Student: Which surface of the target does this nanobody cover?

Tutor: It covers a mostly helical patch and the adjoining loops of a carrier domain-containing protein from Actinomycetaceae, where acidic and nonpolar side chains lie close together. None of these binders was made or assayed; all structures and effects on binding are predictions.

Student: Here are the sequences, each numbered sequentially, without an antibody numbering scheme.

Target: MGISIAEMLGYDLSDEQPEESSSESVSENSDADEVEAAVVSALLDESMVEAQDFRSDMSLVDDFDLDEIGLYAVIAAVEQDLKISLKDGDVAQLQTLEDLVALARETRS

Starting binder: QLQLVESGGGLVQAGGSMRLSCAASRNIEVYLFGWHRQAPGKQRELVAKIDLQRADYADSVKGRFTISRDNTKNTVYLQMNSLKVEDTAVYYCAATKIIYGDEYWGQGTQVTVSS

The two are predicted to dock like this:
């Protein structure tokens, strides 16, 4: 059901994107909670969905009702909070809340 | 496994105040919290809830009860003022993990308001 960021923006993206990757290792459960908190906070700031209604399988575009600007704002906020850079190719493949949490967690490791 | 332990309940005179505490066994930043209560013969009802920064209250307690959280102590509080006999109930702390929905409950603490 959900659509990827690339489909929303109309881009033909490939896995071969310019990379600006800066990630730190993550080895603790408290670090996993920090990632989840950053994502939740960003989505609360940019959407009308209440925290109590969040589900891991919710579509960033369809369920959070994010347009291009809102989605970009969420990504930027997560990057700033966690001091990471998400690769454009990976961002283009995001569909769900769980996808974003997983990408952010992986990038920090 | 998040564990929740309520404390602070007991006997109080009508018009009095009481503060309940809910101590969590781990970091609470990714959890929603609520205080629920169940009076004898009644269904359990939500009294107050708090997400990361926003609190909401049942109409019956609005203006009298205040929920708050202290992430550094992993503790959630319910300050209850202007207590009425109808506030008598077992009060439960509950937590829901925001993204995944897992629910955790304390064992409850009795609050008895005498007239």
């Amino acid at each position: 059901m959900g659509i990827s960021i690339a489909e929303m923006l109309g881009y033909d993206l490939s896995d071969e994107q310019p990379e600006e990757s800066s990630s730190e290792s993550v080895s603790e459960n408290s670090d996993a909670d920090e990632v989840e908190a950053a994502v939740v906070s960003a989505l609360l700031d940019e959407s009308m969905v209440e925290a109590q209604d969040f589900r891991s399988d919710m579509s960033l575009v369809d369920d959070f009702d994010l347009d291009e600007i809102g989605l970009y704002a969420v990504i930027a906020a997560v990057e700033q909070d966690l001091k990471i850079s998400l690769k454009d190719g990976d961002v283009a493949q995001l569909q769900t809340l769980e996808d974003l949490v997983a990408l952010a967690r992986e990038t920090r490791s | 496994q998040l564990q929740l332990v309520e404390s602070g309940g007991g006997l109080v005179q009508a018009g009095g105040s009481m503060r309940l505490s809910c101590a969590a066994s781990r970091n609470i930043e990714v959890y929603l919290f609520g205080w629920h209560r169940q009076a004898p013969g009644k269904q359990r009802e939500l009294v107050a809830k708090i997400d990361l920064q926003r609190a909401d209250y049942a109409d019956s307690v609005k203006g009298r009860f205040t929920i708050s959280r202290d992430n550094t102590k992993n503790t959630v509080y319910l300050q209850m003022n202007s207590l009425k006999v109808e506030d008598t109930a077992v009060y439960y702390c509950a937590a829901t993990k925001i993204i995944y929905g897992d629910e955790y409950w304390g064992q409850g603490t009795q609050v008895t308001v005498s007239s």

The first trial pairs V30I in CDR1 with I98T in CDR3. What happens?

Tutor: Computed binding goes down sharply. Binder V30 originally rests against target D33, E36 and A37, and binder I98 against target V40, A51 and F54. The variant has no reliable pose, so its contacts are unknown. A polar threonine may suit that nonpolar patch poorly, but either mutation could be responsible. The start remains the parent sequence, meaning the best design so far.

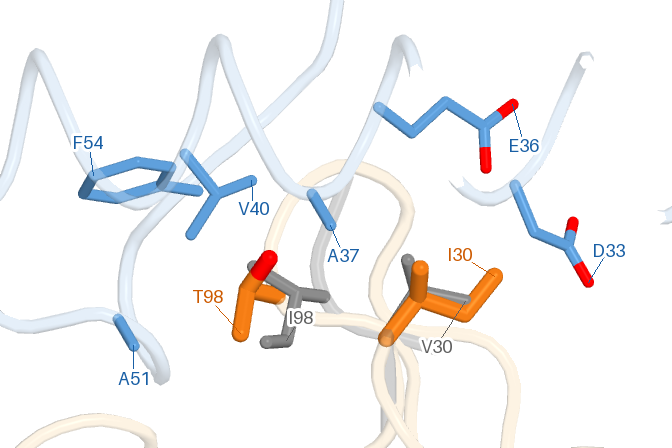
V30I and I98T are laid onto the earlier pose near target D33, E36, A37, V40, A51 and F54, with old side chains gray, new ones orange and target residues blue. Only one of the repeated predictions is pictured each time, with dashes for its possible hydrogen bonds; the text follows the consensus of the predictions, so the two can differ.

Student: What about K97R in CDR3?

Tutor: It is predicted to boost binding greatly, and joins the parent sequence. Both lysine and arginine form a salt bridge with target E36, but the pose shifts and binder N27 gains a backbone hydrogen bond to target D33. Arginine's broad, flat charged group may offer better geometry for the same bridge.

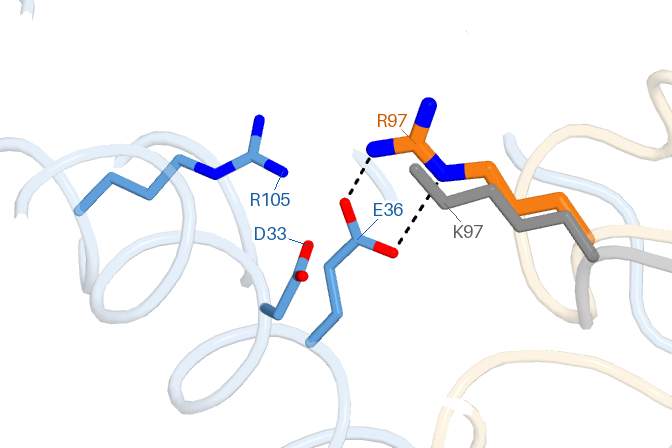
K97R is shown with target D33, E36 and R105.

Student: How does V30R in CDR1 fare?

Tutor: Computed binding drops steeply. Valine touches target E36 and A37, whereas arginine lies against target D33 and E36 and forms salt bridges with both. The binder moves, losing its N27 hydrogen bond. Fitting in a long side chain here seems to cost more than the charge pairing returns.

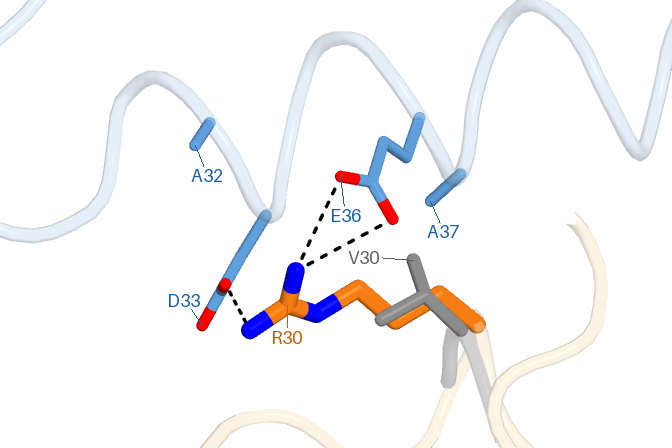
V30R is shown with target D33, E36 and A37.

Student: And I99Q in CDR3?

Tutor: That is predicted to diminish binding severely. Binder I99 nestles among target E36, V40, S56 and L97, and its backbone hydrogen-bonds to that of S56. The glutamine variant cannot be placed with confidence, but a polar amide is plausibly a poor partner for valine and leucine.

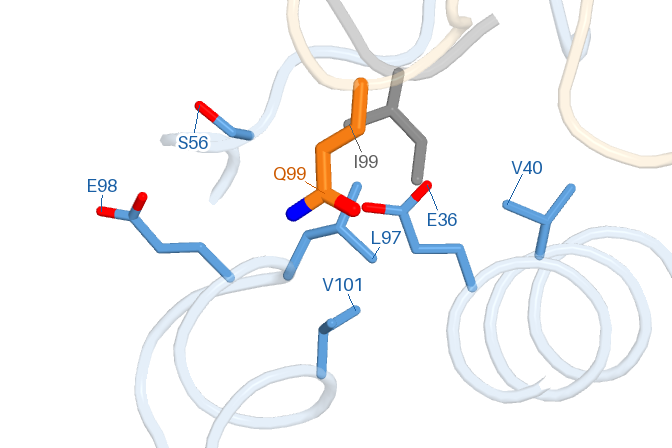
I99Q is shown with target E36, V40, S56 and L97.

Student: What does I99L do at the same position?

Tutor: Computed binding again goes far down. Leucine keeps the backbone bond and still touches target E36, V40 and L97, but trades packing against target S56 for F54. The pose shifts and binder N27 loses its hydrogen bond. Shape probably matters as well as hydrophobicity, since isoleucine branches closer to the backbone than leucine.

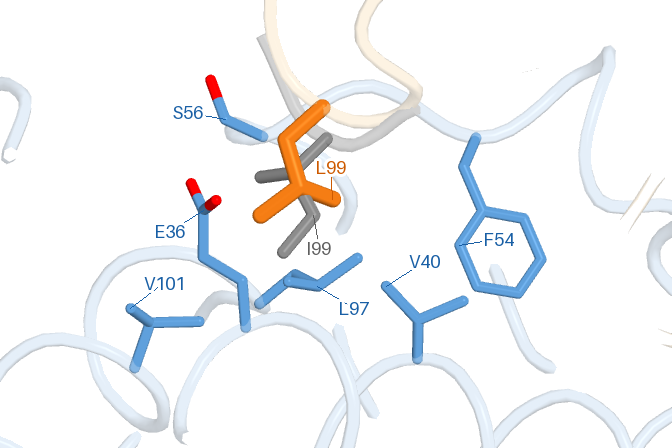
I99L is shown with target E36, V40, F54, S56 and L97.

Student: Suppose R26Y in CDR1 comes with I98V in CDR3?

Tutor: The pair is predicted to diminish binding. Binder R26 touches target N29 and forms a salt bridge with target D33, which tyrosine only grazes. The shorter valine keeps target A51 and F54 but no longer reaches V40. The binder also shifts and loses its N27 hydrogen bond. Any of these losses could contribute.

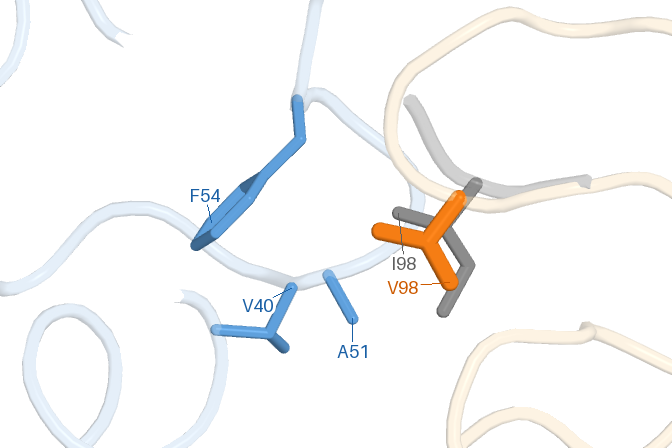
I98V is shown with target V40, A51 and F54, with the old binder laid onto the new pose.

Student: What about I98F alone?

Tutor: Computed binding falls a long way. Phenylalanine keeps target V40 and A51 but loses F54. The binder resettles: its N27 leaves target D33, its L52 moves from target L44 to S41, and its E29 and D51 pick up target D33 and A51, respectively. The ring may be too bulky for the space isoleucine fills.

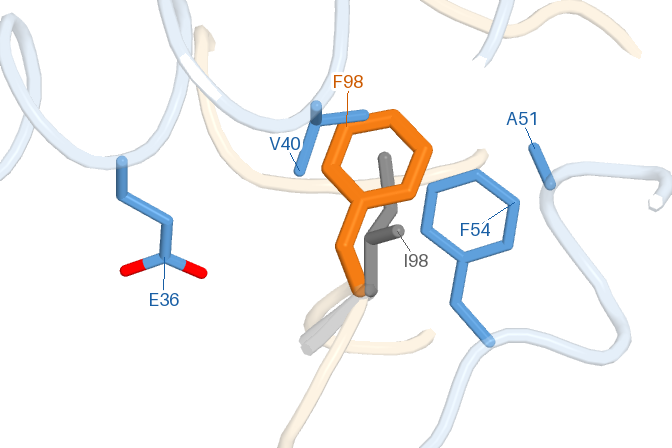
I98F is shown with target V40, A51 and F54.

Student: How does the trial with Y100H in CDR3 turn out?

Tutor: Predicted binding goes down. Tyrosine lies against target E36 and S56, while histidine merely brushes E36, and the binder adopts a different pose. The larger ring probably helps seat this loop.

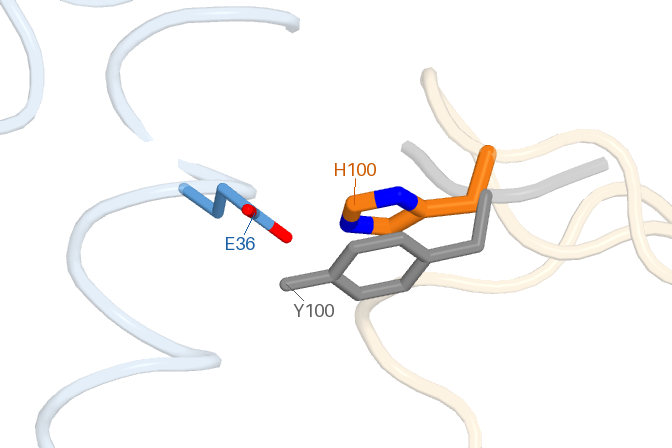
Y100H is shown with target E36, with the old binder laid onto the new pose.

Student: And N27V in CDR1 with L52F in CDR2?

Tutor: Computed binding is essentially unchanged, so the parent sequence stays. Valine still touches target D33, without the backbone hydrogen bond. Phenylalanine keeps leucine's contact with target L44 and adds V40, while the shifted pose brings binder D51 near target E50, another negative charge. Gains and losses may cancel.

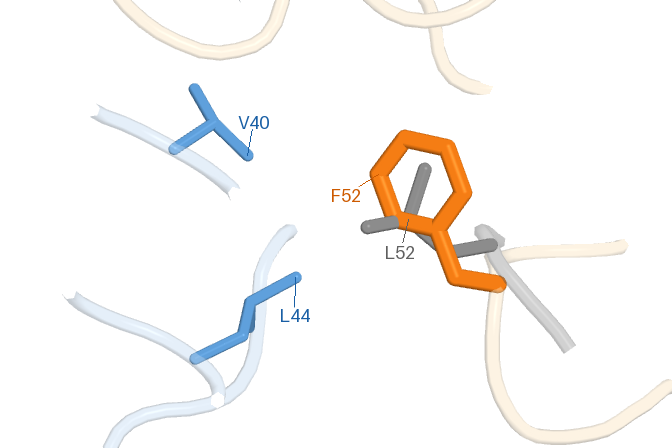
L52F is shown with target V40 and L44, with the old binder laid onto the new pose.

Student: What comes of V30P in CDR1?

Tutor: It is predicted to boost binding, and is carried forward alongside K97R. Proline keeps valine's contacts with target E36 and A37 and adds D33. As the pose adjusts, binder D51, L52 and Q53 come against target A51, S41 and L44, respectively. Proline is compact and restricts the backbone, which may steady the loop. Binder N27 loses its hydrogen bond here too, so that bond appears dispensable.

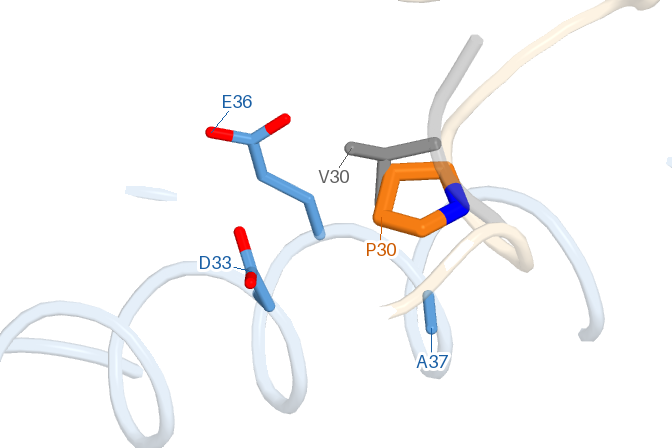
V30P is shown with target D33, E36 and A37.

Student: What about Q53K and R54K together in CDR2?

Tutor: Computed binding goes up, and both enter the parent sequence. Binder Q53 touches target L44 and hydrogen-bonds to D45. Lysine there keeps L44, forms a salt bridge with D45, and adds packing and a hydrogen bond with target S41. At binder position 54, either residue bridges to target E50. The new contacts suggest position 53 matters, though this trial cannot divide the credit.

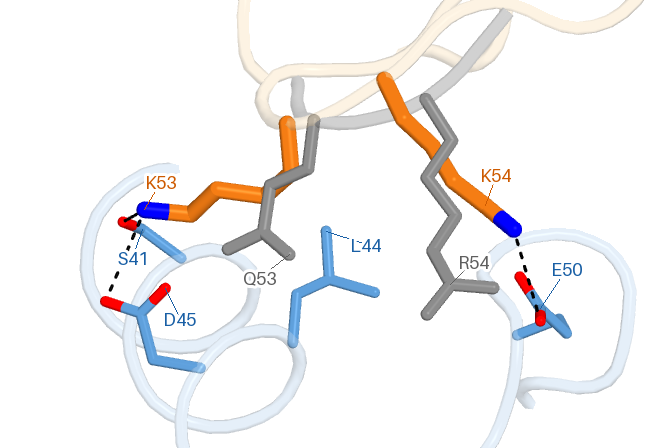
Q53K and R54K are shown with target S41, L44, D45 and E50.

Student: Then what does K53L do?

Tutor: It is predicted to diminish binding. Leucine retains target L44 but gives up the salt bridge to D45 and the contacts with S41. Lysine seems to suit this mixed surface because it offers both a hydrocarbon stem and a charged tip.

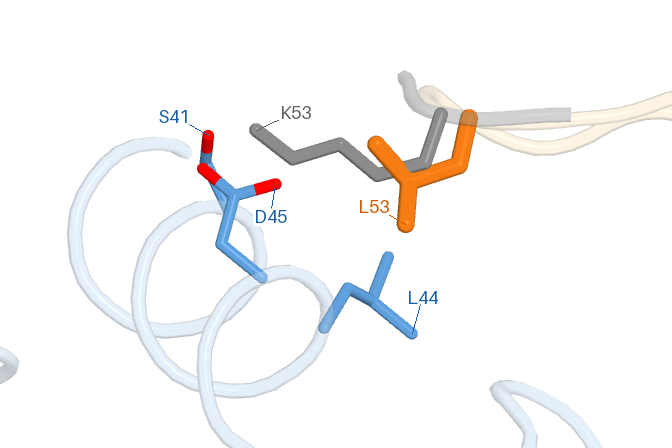
K53L is shown with target S41, L44 and D45.

Student: Back in CDR1, how does P30M fare?

Tutor: Computed binding goes down heavily. In the current parent sequence, proline touches target D33 and E36; methionine also reaches A37 and V40. Binder L32 gains target A51, but binder E29, D51 and K53 lose their packing against target A37, A51 and L44, respectively. As with arginine, a long side chain here may disturb the fit elsewhere.

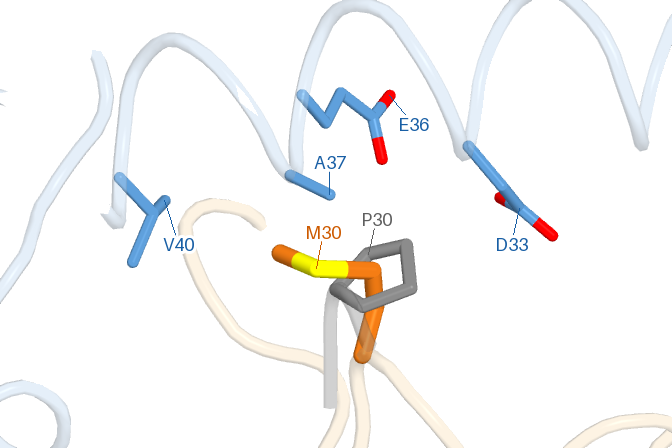
P30M is shown with target D33, E36, A37 and V40.

Student: And K54R with A55P in CDR2?

Tutor: Together they are predicted to diminish binding greatly. Binder position 54 keeps its salt bridge to target E50, and neither alanine nor proline at 55 makes a lasting contact. Binder L32 and L52 gain target A51 and L44, respectively, but binder K53 loses target S41 and L44. Proline might distort the loop, although its effect is not separated from arginine's.

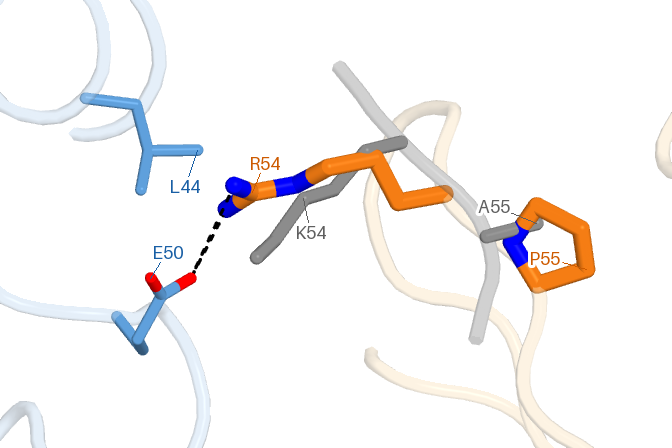
K54R and A55P are shown with target L44 and E50.

Student: What happens with E29I in CDR1 and I98L in CDR3?

Tutor: There is a large drop in computed binding. Binder position 29 touches target A37 either way, while leucine at 98 keeps target V40 and A51 but loses F54. The pose shifts: binder R26 gains packing against target D33 as binder N27 and P30 lose it, binder L32 leaves target Q52, and binder L52 gains target L44. Losing F54 echoes I98F, but E29I may share the blame.

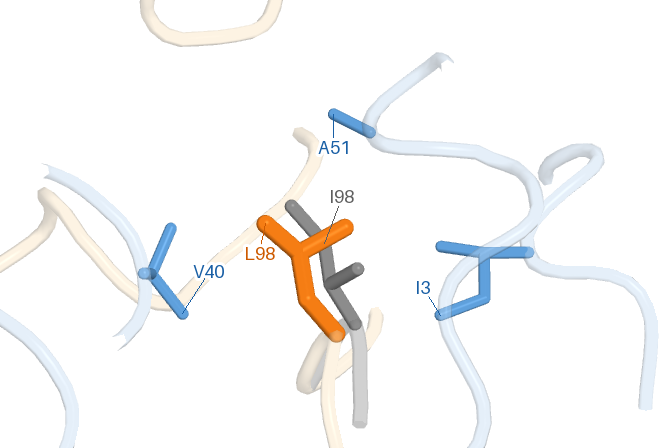
I98L is shown with target I3, V40 and A51, with the old binder laid onto the new pose.

Student: What does I99L do in this parent sequence?

Tutor: Predicted binding goes down, though less steeply than before. Leucine keeps target E36, V40 and L97 and the backbone bond to target S56, but again stops packing against S56. The same direction in two backgrounds suggests a preference for isoleucine's shape.

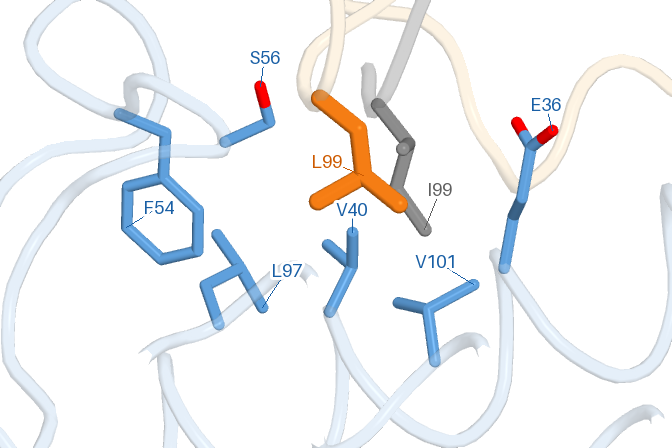
I99L is shown with target E36, V40, S56 and L97.

Student: Which design comes out best overall?

Tutor: The one carrying V30P, Q53K, R54K and K97R. Its computed binding is far above that of the start, and its interface is predicted with confidence.

Final binder: QLQLVESGGGLVQAGGSMRLSCAASRNIEPYLFGWHRQAPGKQRELVAKIDLKKADYADSVKGRFTISRDNTKNTVYLQMNSLKVEDTAVYYCAATRIIYGDEYWGQGTQVTVSS

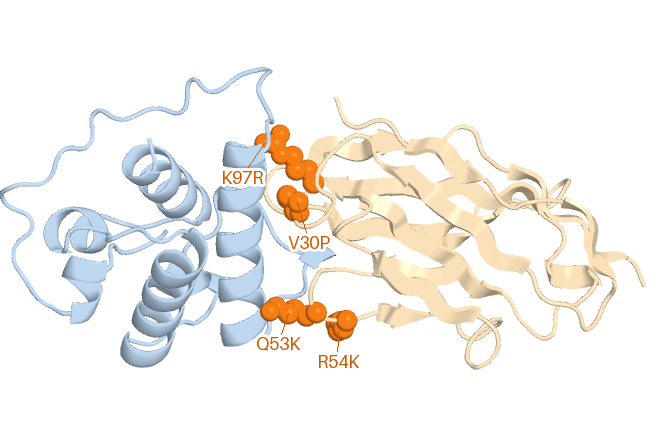
The whole final complex is shown with the target pale blue, the binder pale orange and the side chains that differ from the start as orange spheres.

Student: So what does this target want from a binder?

Tutor: The predictions favor a closely fitted nonpolar center with positive charges around it. In the binder's CDR3, that means isoleucine at 98 against target V40, A51 and F54, isoleucine at 99 against target V40 and L97 with a backbone bond to S56, and tyrosine at 100 against target E36 and S56. Around them, binder R26, R97, K53 and K54 pair with target D33, E36, D45 and E50, respectively, and compact proline does best at binder position 30.

They disfavor long side chains at binder position 30, even ones that add salt bridges, as well as polar or differently shaped replacements for the two isoleucines, histidine at 100 and leucine at 53. Proline at 55 is suspect, though it appears only with another mutation. An added contact seems worthwhile only when the rest of the interface still fits.